Scientist: The target is a putative MazG NTP pyrophosphohydrolase catalytic core domain: MPLYILNEKIKTGLRLLQAETHKIYRTREPRESFKMARDECGKLEHAFDENNRTRIKGHLAELLLRFISLCNSIGVRVEDILEDRINQHIKKYHKDGQPYHEATRPITFSEAKIRLKKEIEPEQSSEYDEPYV

The starting design is a 93-residue minibinder: GIEVLEKVIDGDINIMRVRYDGHTQLVFEVQTNKTFLRLVHDENEPDLAVVDLVDINTGELKRFVVKIKDAEEMQELLDFMLELANILIRQSQ

A model of the two together, with the target as the first chain:
């Protein structure tokens, strides 16, 4: 199973985002921070019920900030808990023998070449060839 | 956790060996502004390689588990991954 290592630029960006969030949202008692995130989930659900894409985007963005603010309230680094959790999932797939999803059943190298090429380059011709046919 | 033992290639395309839970993985990866492509070959599963293809804009993951019959075929897969990476880099320009 693949090993996931967060890129250092991503880690730095998450660190900076968490610091900026701390300047915007005052530190609350952890349970209160959780409640704010939970309430935002409800608003996001309502926006989905209305099929209102603008409000979906707004509440999704606010929810992400509320989770980052919760991390500030409990004293953890966003980049650390994300990397650790991703790797726990990867390790679990290796150790517990979790069944592959239907889409991850082993294929031959020949079949892999066809499918990967199709996904990355759906047309086999270059654009330079196309205009003169 | 996870420890990077060696970077064989470091740039737009990364090839590295990493230590994971007492065993070694070979990792190939390339990331553009549209696509992330990764291959992992675990020494404890020498007959398999896992290829992940991620659309960065949507987060959609497609995973391919590839049967590897011998070292020659593993090398051919790595050569093919380099070909795909070059296509992805060209597409991002």
């Amino acid at each position: 199973m693949p090993l996931y290592i967060l890129n250092e630029k991503i880690k730095t960006g998450l660190r900076l985002l968490q610091a900026e969030t701390h300047k915007i949202y005052r530190t609350r008692e952890p349970r209160e921070s959780f409640k704010m995130a939970r309430d935002e989930c409800g608003k996001l659900e309502h926006a989905f019920d209305e099929n209102n894409r603008t409000r979906i985007k707004g509440h999704l963005a606010e929810l992400l900030l509320r989770f980052i603010s919760l991390c500030n309230s409990i004293g953890v680094r966003v980049e650390d808990i994300l990397e650790d959790r991703i790797n726990q999932h990867i390790k679990k797939y290796h150790k517990d023998g979790q069944p592959y999803h239907e889409a991850t059943r082993p294929i031959t190298f020949s079949e892999a070449k066809i499918r990967l090429k199709k996904e990355i380059e759906p047309e086999q011709s270059s654009e330079y060839d196309e205009p003169y046919v | 956790g996870i420890e990077v033992l060696e970077k064989v290639i470091d740039g737009d395309i990364n090839i590295m060996r990493v230590r994971y839970d007492g065993h070694t993985q070979l990792v190939f990866e390339v990331q553009t502004n549209k696509t992330f492509l990764r291959l992992v070959h675990d020494e404890n599963e020498p007959d398999l390689a896992v290829v992940d293809l991620v659309d960065i804009n949507t987060g959609e993951l497609k995973r391919f588990v590839v049967k590897i019959k011998d070292a020659e075929e593993m090398q051919e897969l790595l050569d093919f991954m380099l070909e795909l990476a070059n296509i992805l880099i060209r597409q991002s320009q």

Where do they meet?

Colleague: Binder strand 6 pairs with the backbone of target Ile107. Strands 5 and 6 and the binder's helix cover target Phe109, Leu116 and Ile120, with salt bridges to Lys117 and Glu119. Lighter contacts reach target Leu3 and Tyr4. All structures and outcomes here are computed predictions, untested by experiment. Each step is compared with the parent, the best design so far.

Scientist: Does p.Val40Thr improve recognition of the target?

Colleague: No, predicted recognition is unaffected. In binder strand 4, valine grazes target Leu3, while the similarly sized, polar threonine rests against Pro2. The binder repositions and gains contacts with target Glu83, Asn87 and Lys91, to no net benefit.

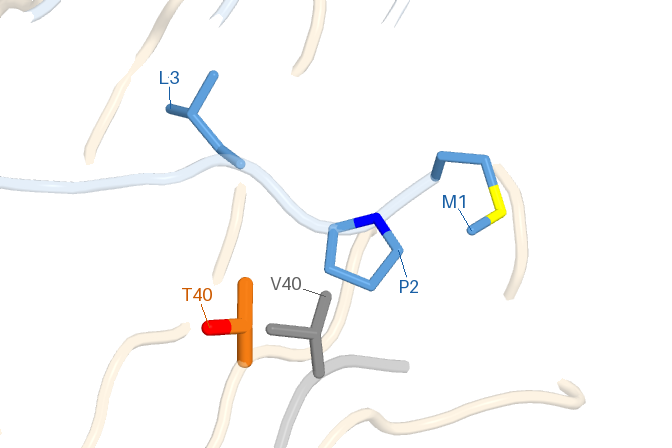
Binder p.Val40Thr near target Met1, Pro2 and Leu3, with the old side chain gray, the new one orange and target residues blue. Here and below, any dashes link polar atoms that lie close in one sampled model; the description keeps to bonds found in a majority of the models.

Scientist: Is the binder worse than the parent after p.Arg90Lys?

Colleague: No, it is expected to bind about the same. This helix position keeps its positive charge, and neither side chain holds a lasting contact with the target.

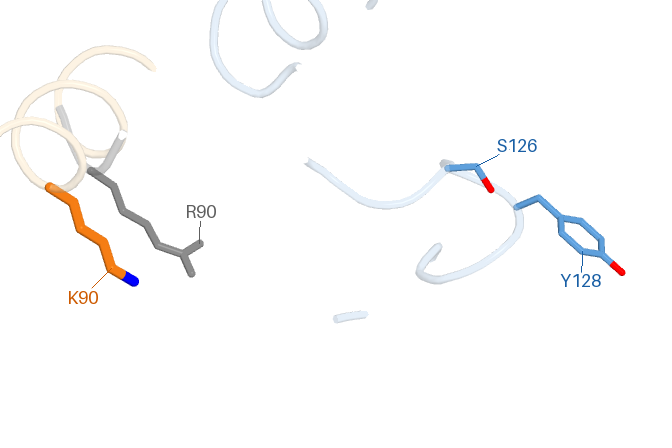
Binder p.Arg90Lys with target Ser126 and Tyr128.

Scientist: Is the p.Val50Ala version a better binder than the parent?

Colleague: No, they are on par in the predictions. Valine in strand 5 has no stable contact, and after the binder shifts, alanine only brushes target Leu3. Little seems to depend on this side chain.

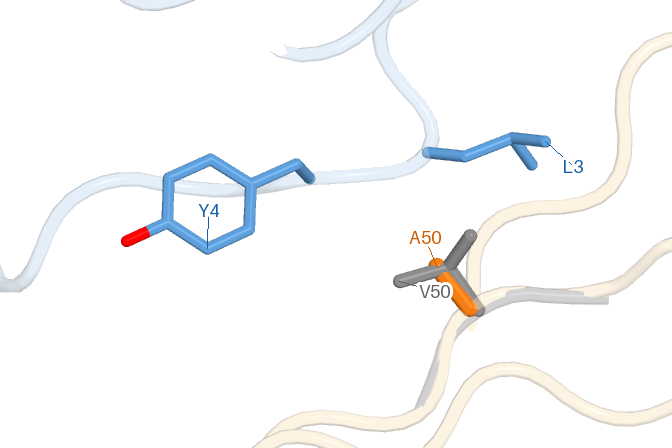
Binder p.Val50Ala near target Leu3 and Tyr4, with the old binder overlaid on the new pose.

Scientist: What happens to binding with p.Leu48Tyr/p.Val66Leu/p.Glu73Trp?

Colleague: It is predicted to go down. In the parent, Leu48 in strand 5 meets target Pro106, Val66 in strand 6 meets Phe109 and Ala112, and helix residue Glu73 also meets Phe109. The variant cannot be placed reliably, so its contacts are unknown. Every replacement is larger, which suggests crowding, but none can be blamed individually.

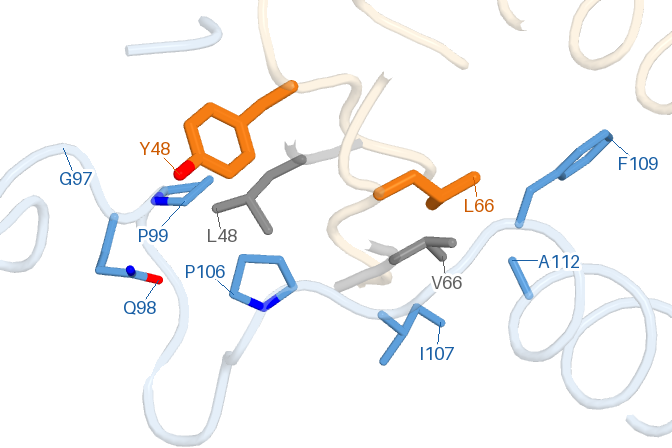
Binder p.Leu48Tyr/p.Val66Leu with target Pro106, Ile107, Phe109 and Ala112.

Scientist: Should I worry about what p.Val4Trp does to binding?

Colleague: No, predicted binding is left alone. The binder's placement changes, but neither valine nor the much larger tryptophan engages the target steadily from strand 1.

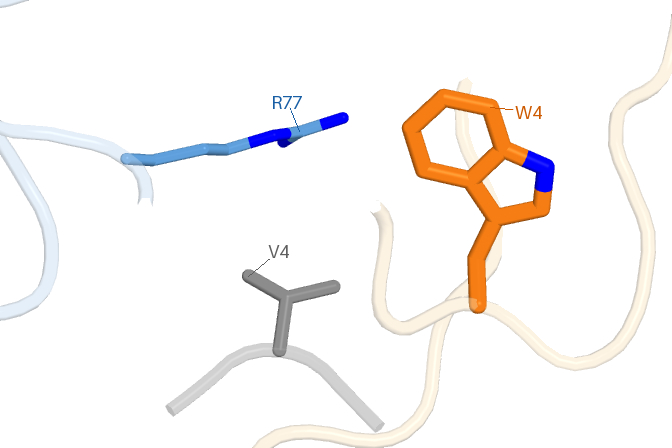
Binder p.Val4Trp near target Arg77, with the old binder overlaid on the new pose.

Scientist: Does p.Val4Ala improve recognition?

Colleague: No, computed recognition is unchanged. Alanine makes no lasting contact either, so size seems to matter little at this position.

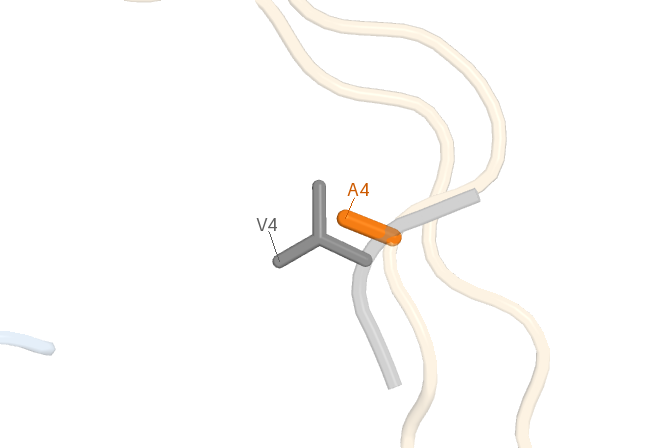
Binder p.Val4Ala, with no target residue near enough to draw.

Scientist: Is the binder worse after p.Arg38Ile/p.Phe64Tyr/p.Gln91Ala?

Colleague: No, it is modelled to bind about the same. Strand 4 loses Arg38's packing against target Tyr4, and the helix loses Gln91's hydrogen bond to the backbone of target Ile120. Tyr64 keeps the aromatic ring and its contacts with target Ile107, Arg115 and Leu116. The lost contacts look dispensable, though opposing effects could cancel.

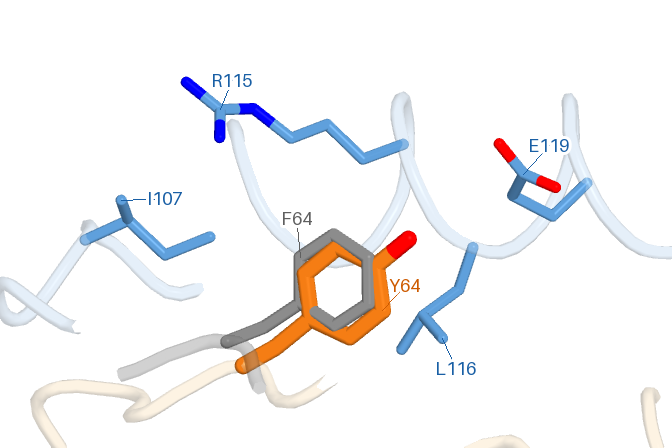
Binder p.Phe64Tyr with target Ile107, Arg115, Leu116 and Glu119.

Scientist: Is the p.Glu83Pro version the better binder?

Colleague: No, the predictions put it level with the parent. The binder's helix loses its salt bridge to target Lys117, and proline can distort helices. Binder Phe80 now leans against that lysine, perhaps compensating.

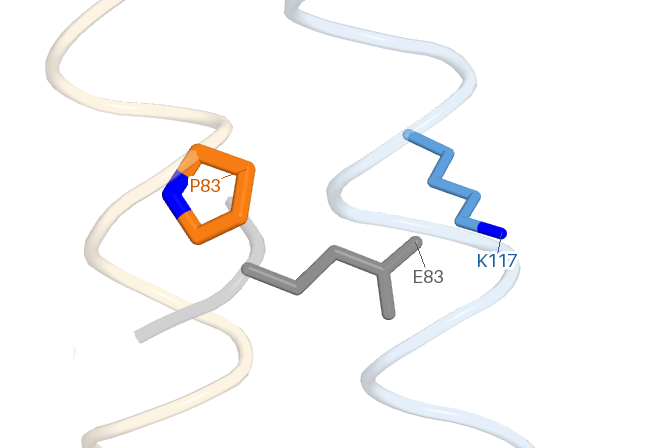
Binder p.Glu83Pro with target Lys117.

Scientist: What happens to binding with p.Asp52Tyr?

Colleague: It likely stays put, by the predictions. Aspartate in strand 5 has no steady partner, whereas tyrosine's ring lies against the hydrophobic target Leu3. The binder moves and gains contacts with target Met1 and Pro2, but binder Lys67 stops packing against target Ile107, a possible trade-off.

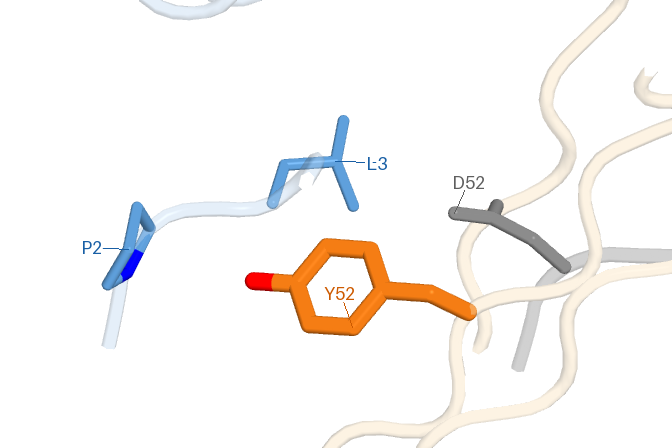
Binder p.Asp52Tyr with target Pro2 and Leu3.

Scientist: Should I worry about p.Arg38Gly?

Colleague: No, it seems to leave computed binding alone. Removing the side chain removes its contact with target Tyr4 and shifts the pose. As the isoleucine variant suggests, that contact appears nonessential.

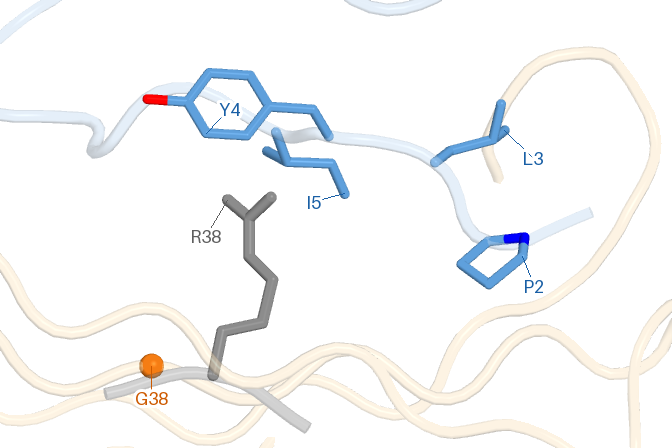
Binder p.Arg38Gly with target Pro2, Leu3, Tyr4 and Ile5.

Scientist: Does p.Gln25Tyr/p.Gln31Leu/p.Leu77Met improve recognition?

Colleague: Yes, predicted recognition improves, and this becomes the parent. In strand 3, Gln25 only skims target Pro2 and Leu3, while Tyr25 packs against Leu3 and hydrogen-bonds to Met1's backbone. Gln31 has no steady contact, while Leu31 lies against target Asn7 and Lys9, with a backbone hydrogen bond to Lys9. In the helix, Met77 touches target Phe109 as leucine does.

The binder also resettles, forming salt bridges from its Lys7 and Asp12 to target Glu8 and Lys9, respectively. A fuller grip on the target's N-terminal stretch is a plausible cause, but no single substitution can take the credit.

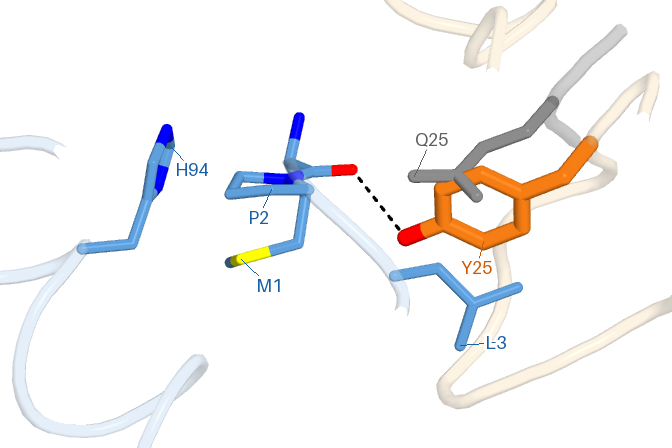
Binder p.Gln25Tyr with target Met1, Pro2, Leu3 and His94.

Scientist: Is the binder worse than this parent after p.Val65Thr?

Colleague: No, it is expected to bind about the same. Threonine keeps valine's branched shape, its contact with target Pro106 and the strand pairing with Ile107. Hydrogen bonds replace packing at target Thr104, while binder Met16 loses touch with target Ile5. Extra hydrogen bonds need not bring a net gain.

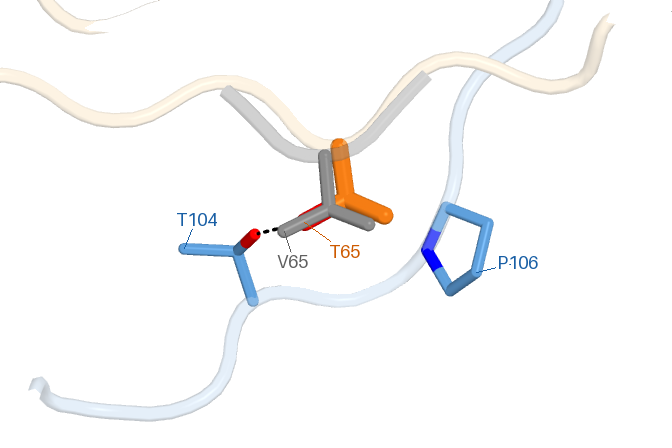
Binder p.Val65Thr with target Thr104 and Pro106.

Scientist: Is the p.Leu61Val/p.Phe64Thr/p.Phe80Glu version the better binder?

Colleague: No, they are computed to be on par. Position 61 in strand 6 has no stable contact either way. Thr64 keeps target Ile107 but loses Arg115 and Leu116, and Glu80 keeps target Lys113 but loses Leu116. The contacts don't explain why losing both aromatic rings costs so little.

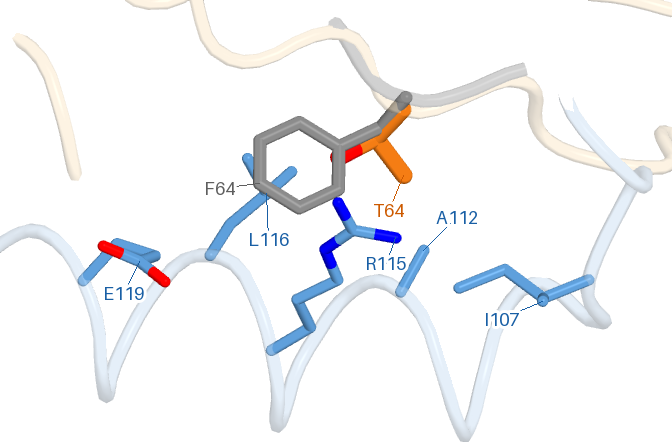
Binder p.Phe64Thr with target Ile107, Ala112, Arg115, Leu116 and Glu119.

Scientist: What happens to binding with p.Glu29Pro?

Colleague: It is predicted to stay put. Glutamate in strand 3 packs against and hydrogen-bonds to target Asn7. Proline does neither, and binder Leu31 also loses its backbone bond to target Lys9. These bonds appear expendable in this parent.

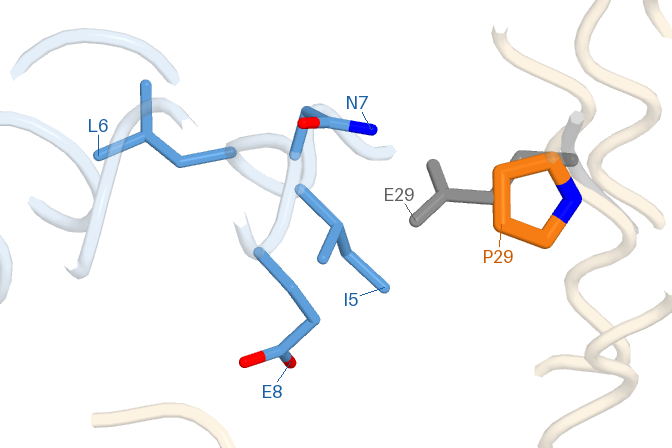
Binder p.Glu29Pro with target Ile5, Leu6, Asn7 and Glu8.

Scientist: Should I worry about p.Glu29Asp?

Colleague: No, it is predicted to enhance binding, and it becomes the parent. Aspartate keeps the same packing and hydrogen bond with target Asn7, so the contacts don't explain the gain. Since proline is tolerated, simply having the bond is unlikely to be the reason; the shorter acid may just fit with less strain.

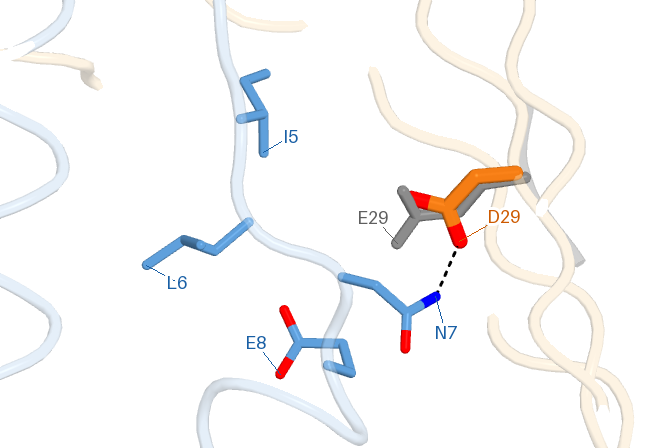
Binder p.Glu29Asp with target Ile5, Leu6, Asn7 and Glu8.

Scientist: Does p.Asn14Gln improve recognition?

Colleague: Yes, modelled recognition improves, and the substitution is kept. Asparagine in strand 2 rests against target Glu8. Glutamine does too, and adds a hydrogen bond to its backbone, probably thanks to its longer reach. Binder Ile9 and Arg38 gain contacts with target Glu8 and Ile5, respectively, while binder Val18 and Phe36 lose theirs with Ile5 and Asn7.

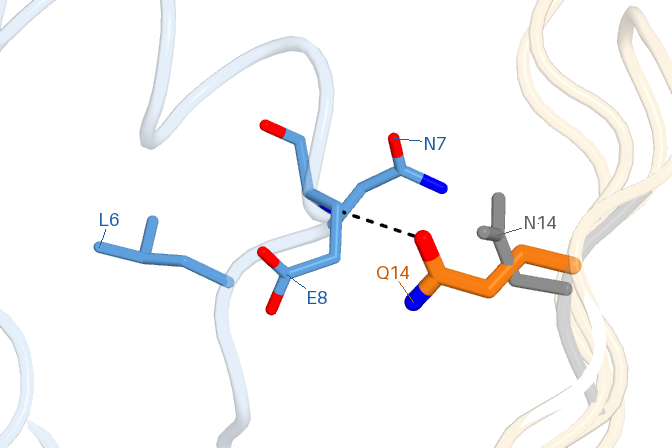
Binder p.Asn14Gln with target Leu6, Asn7 and Glu8.

Scientist: Which design is best overall?

Colleague: The one carrying p.Asn14Gln/p.Gln25Tyr/p.Glu29Asp/p.Gln31Leu/p.Leu77Met. It is predicted to bind far better than the starting design, with a confidently modelled interface: GIEVLEKVIDGDIQIMRVRYDGHTYLVFDVLTNKTFLRLVHDENEPDLAVVDLVDINTGELKRFVVKIKDAEEMQEMLDFMLELANILIRQSQ

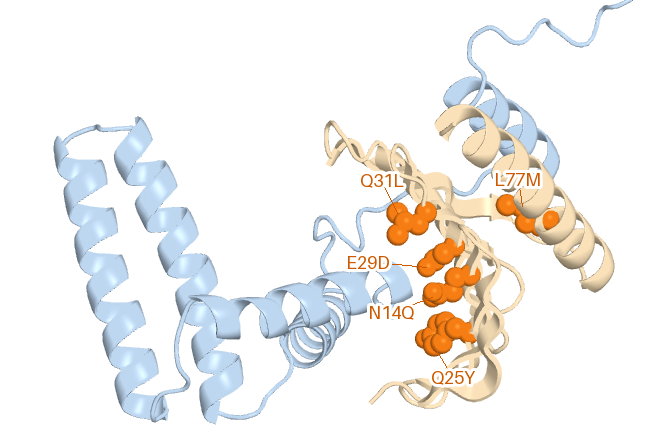
The final complex, with the target pale blue, the binder pale orange and side chains that differ from the start as orange spheres.

Scientist: So what does this target want from a binder?

Colleague: The predictions favor holding two regions. At the first, binder Val65 and Lys67 pair with target Ile107's backbone. Nonpolar Val66 and Met77 cover target Phe109, while Val51, Leu53, Leu84, Ile87 and Leu88 cover Leu116 and Ile120. The case for these rests mostly on contacts, since several are never varied.

The second is the target's N-terminal stretch, where the predicted gains cluster. It favors a long amide at binder position 14 for target Glu8's backbone, and a short acid at 29 beside Asn7. Tyrosine at 25 and leucine at 31 help as a set with Met77, accompanied by complementary charges facing target Glu8 and Lys9.

Avoid enlarging binder positions 48, 66 and 73 together. Expect little from substitutions at 4, 50 or 90, and don't assume that an added contact alone improves predicted binding.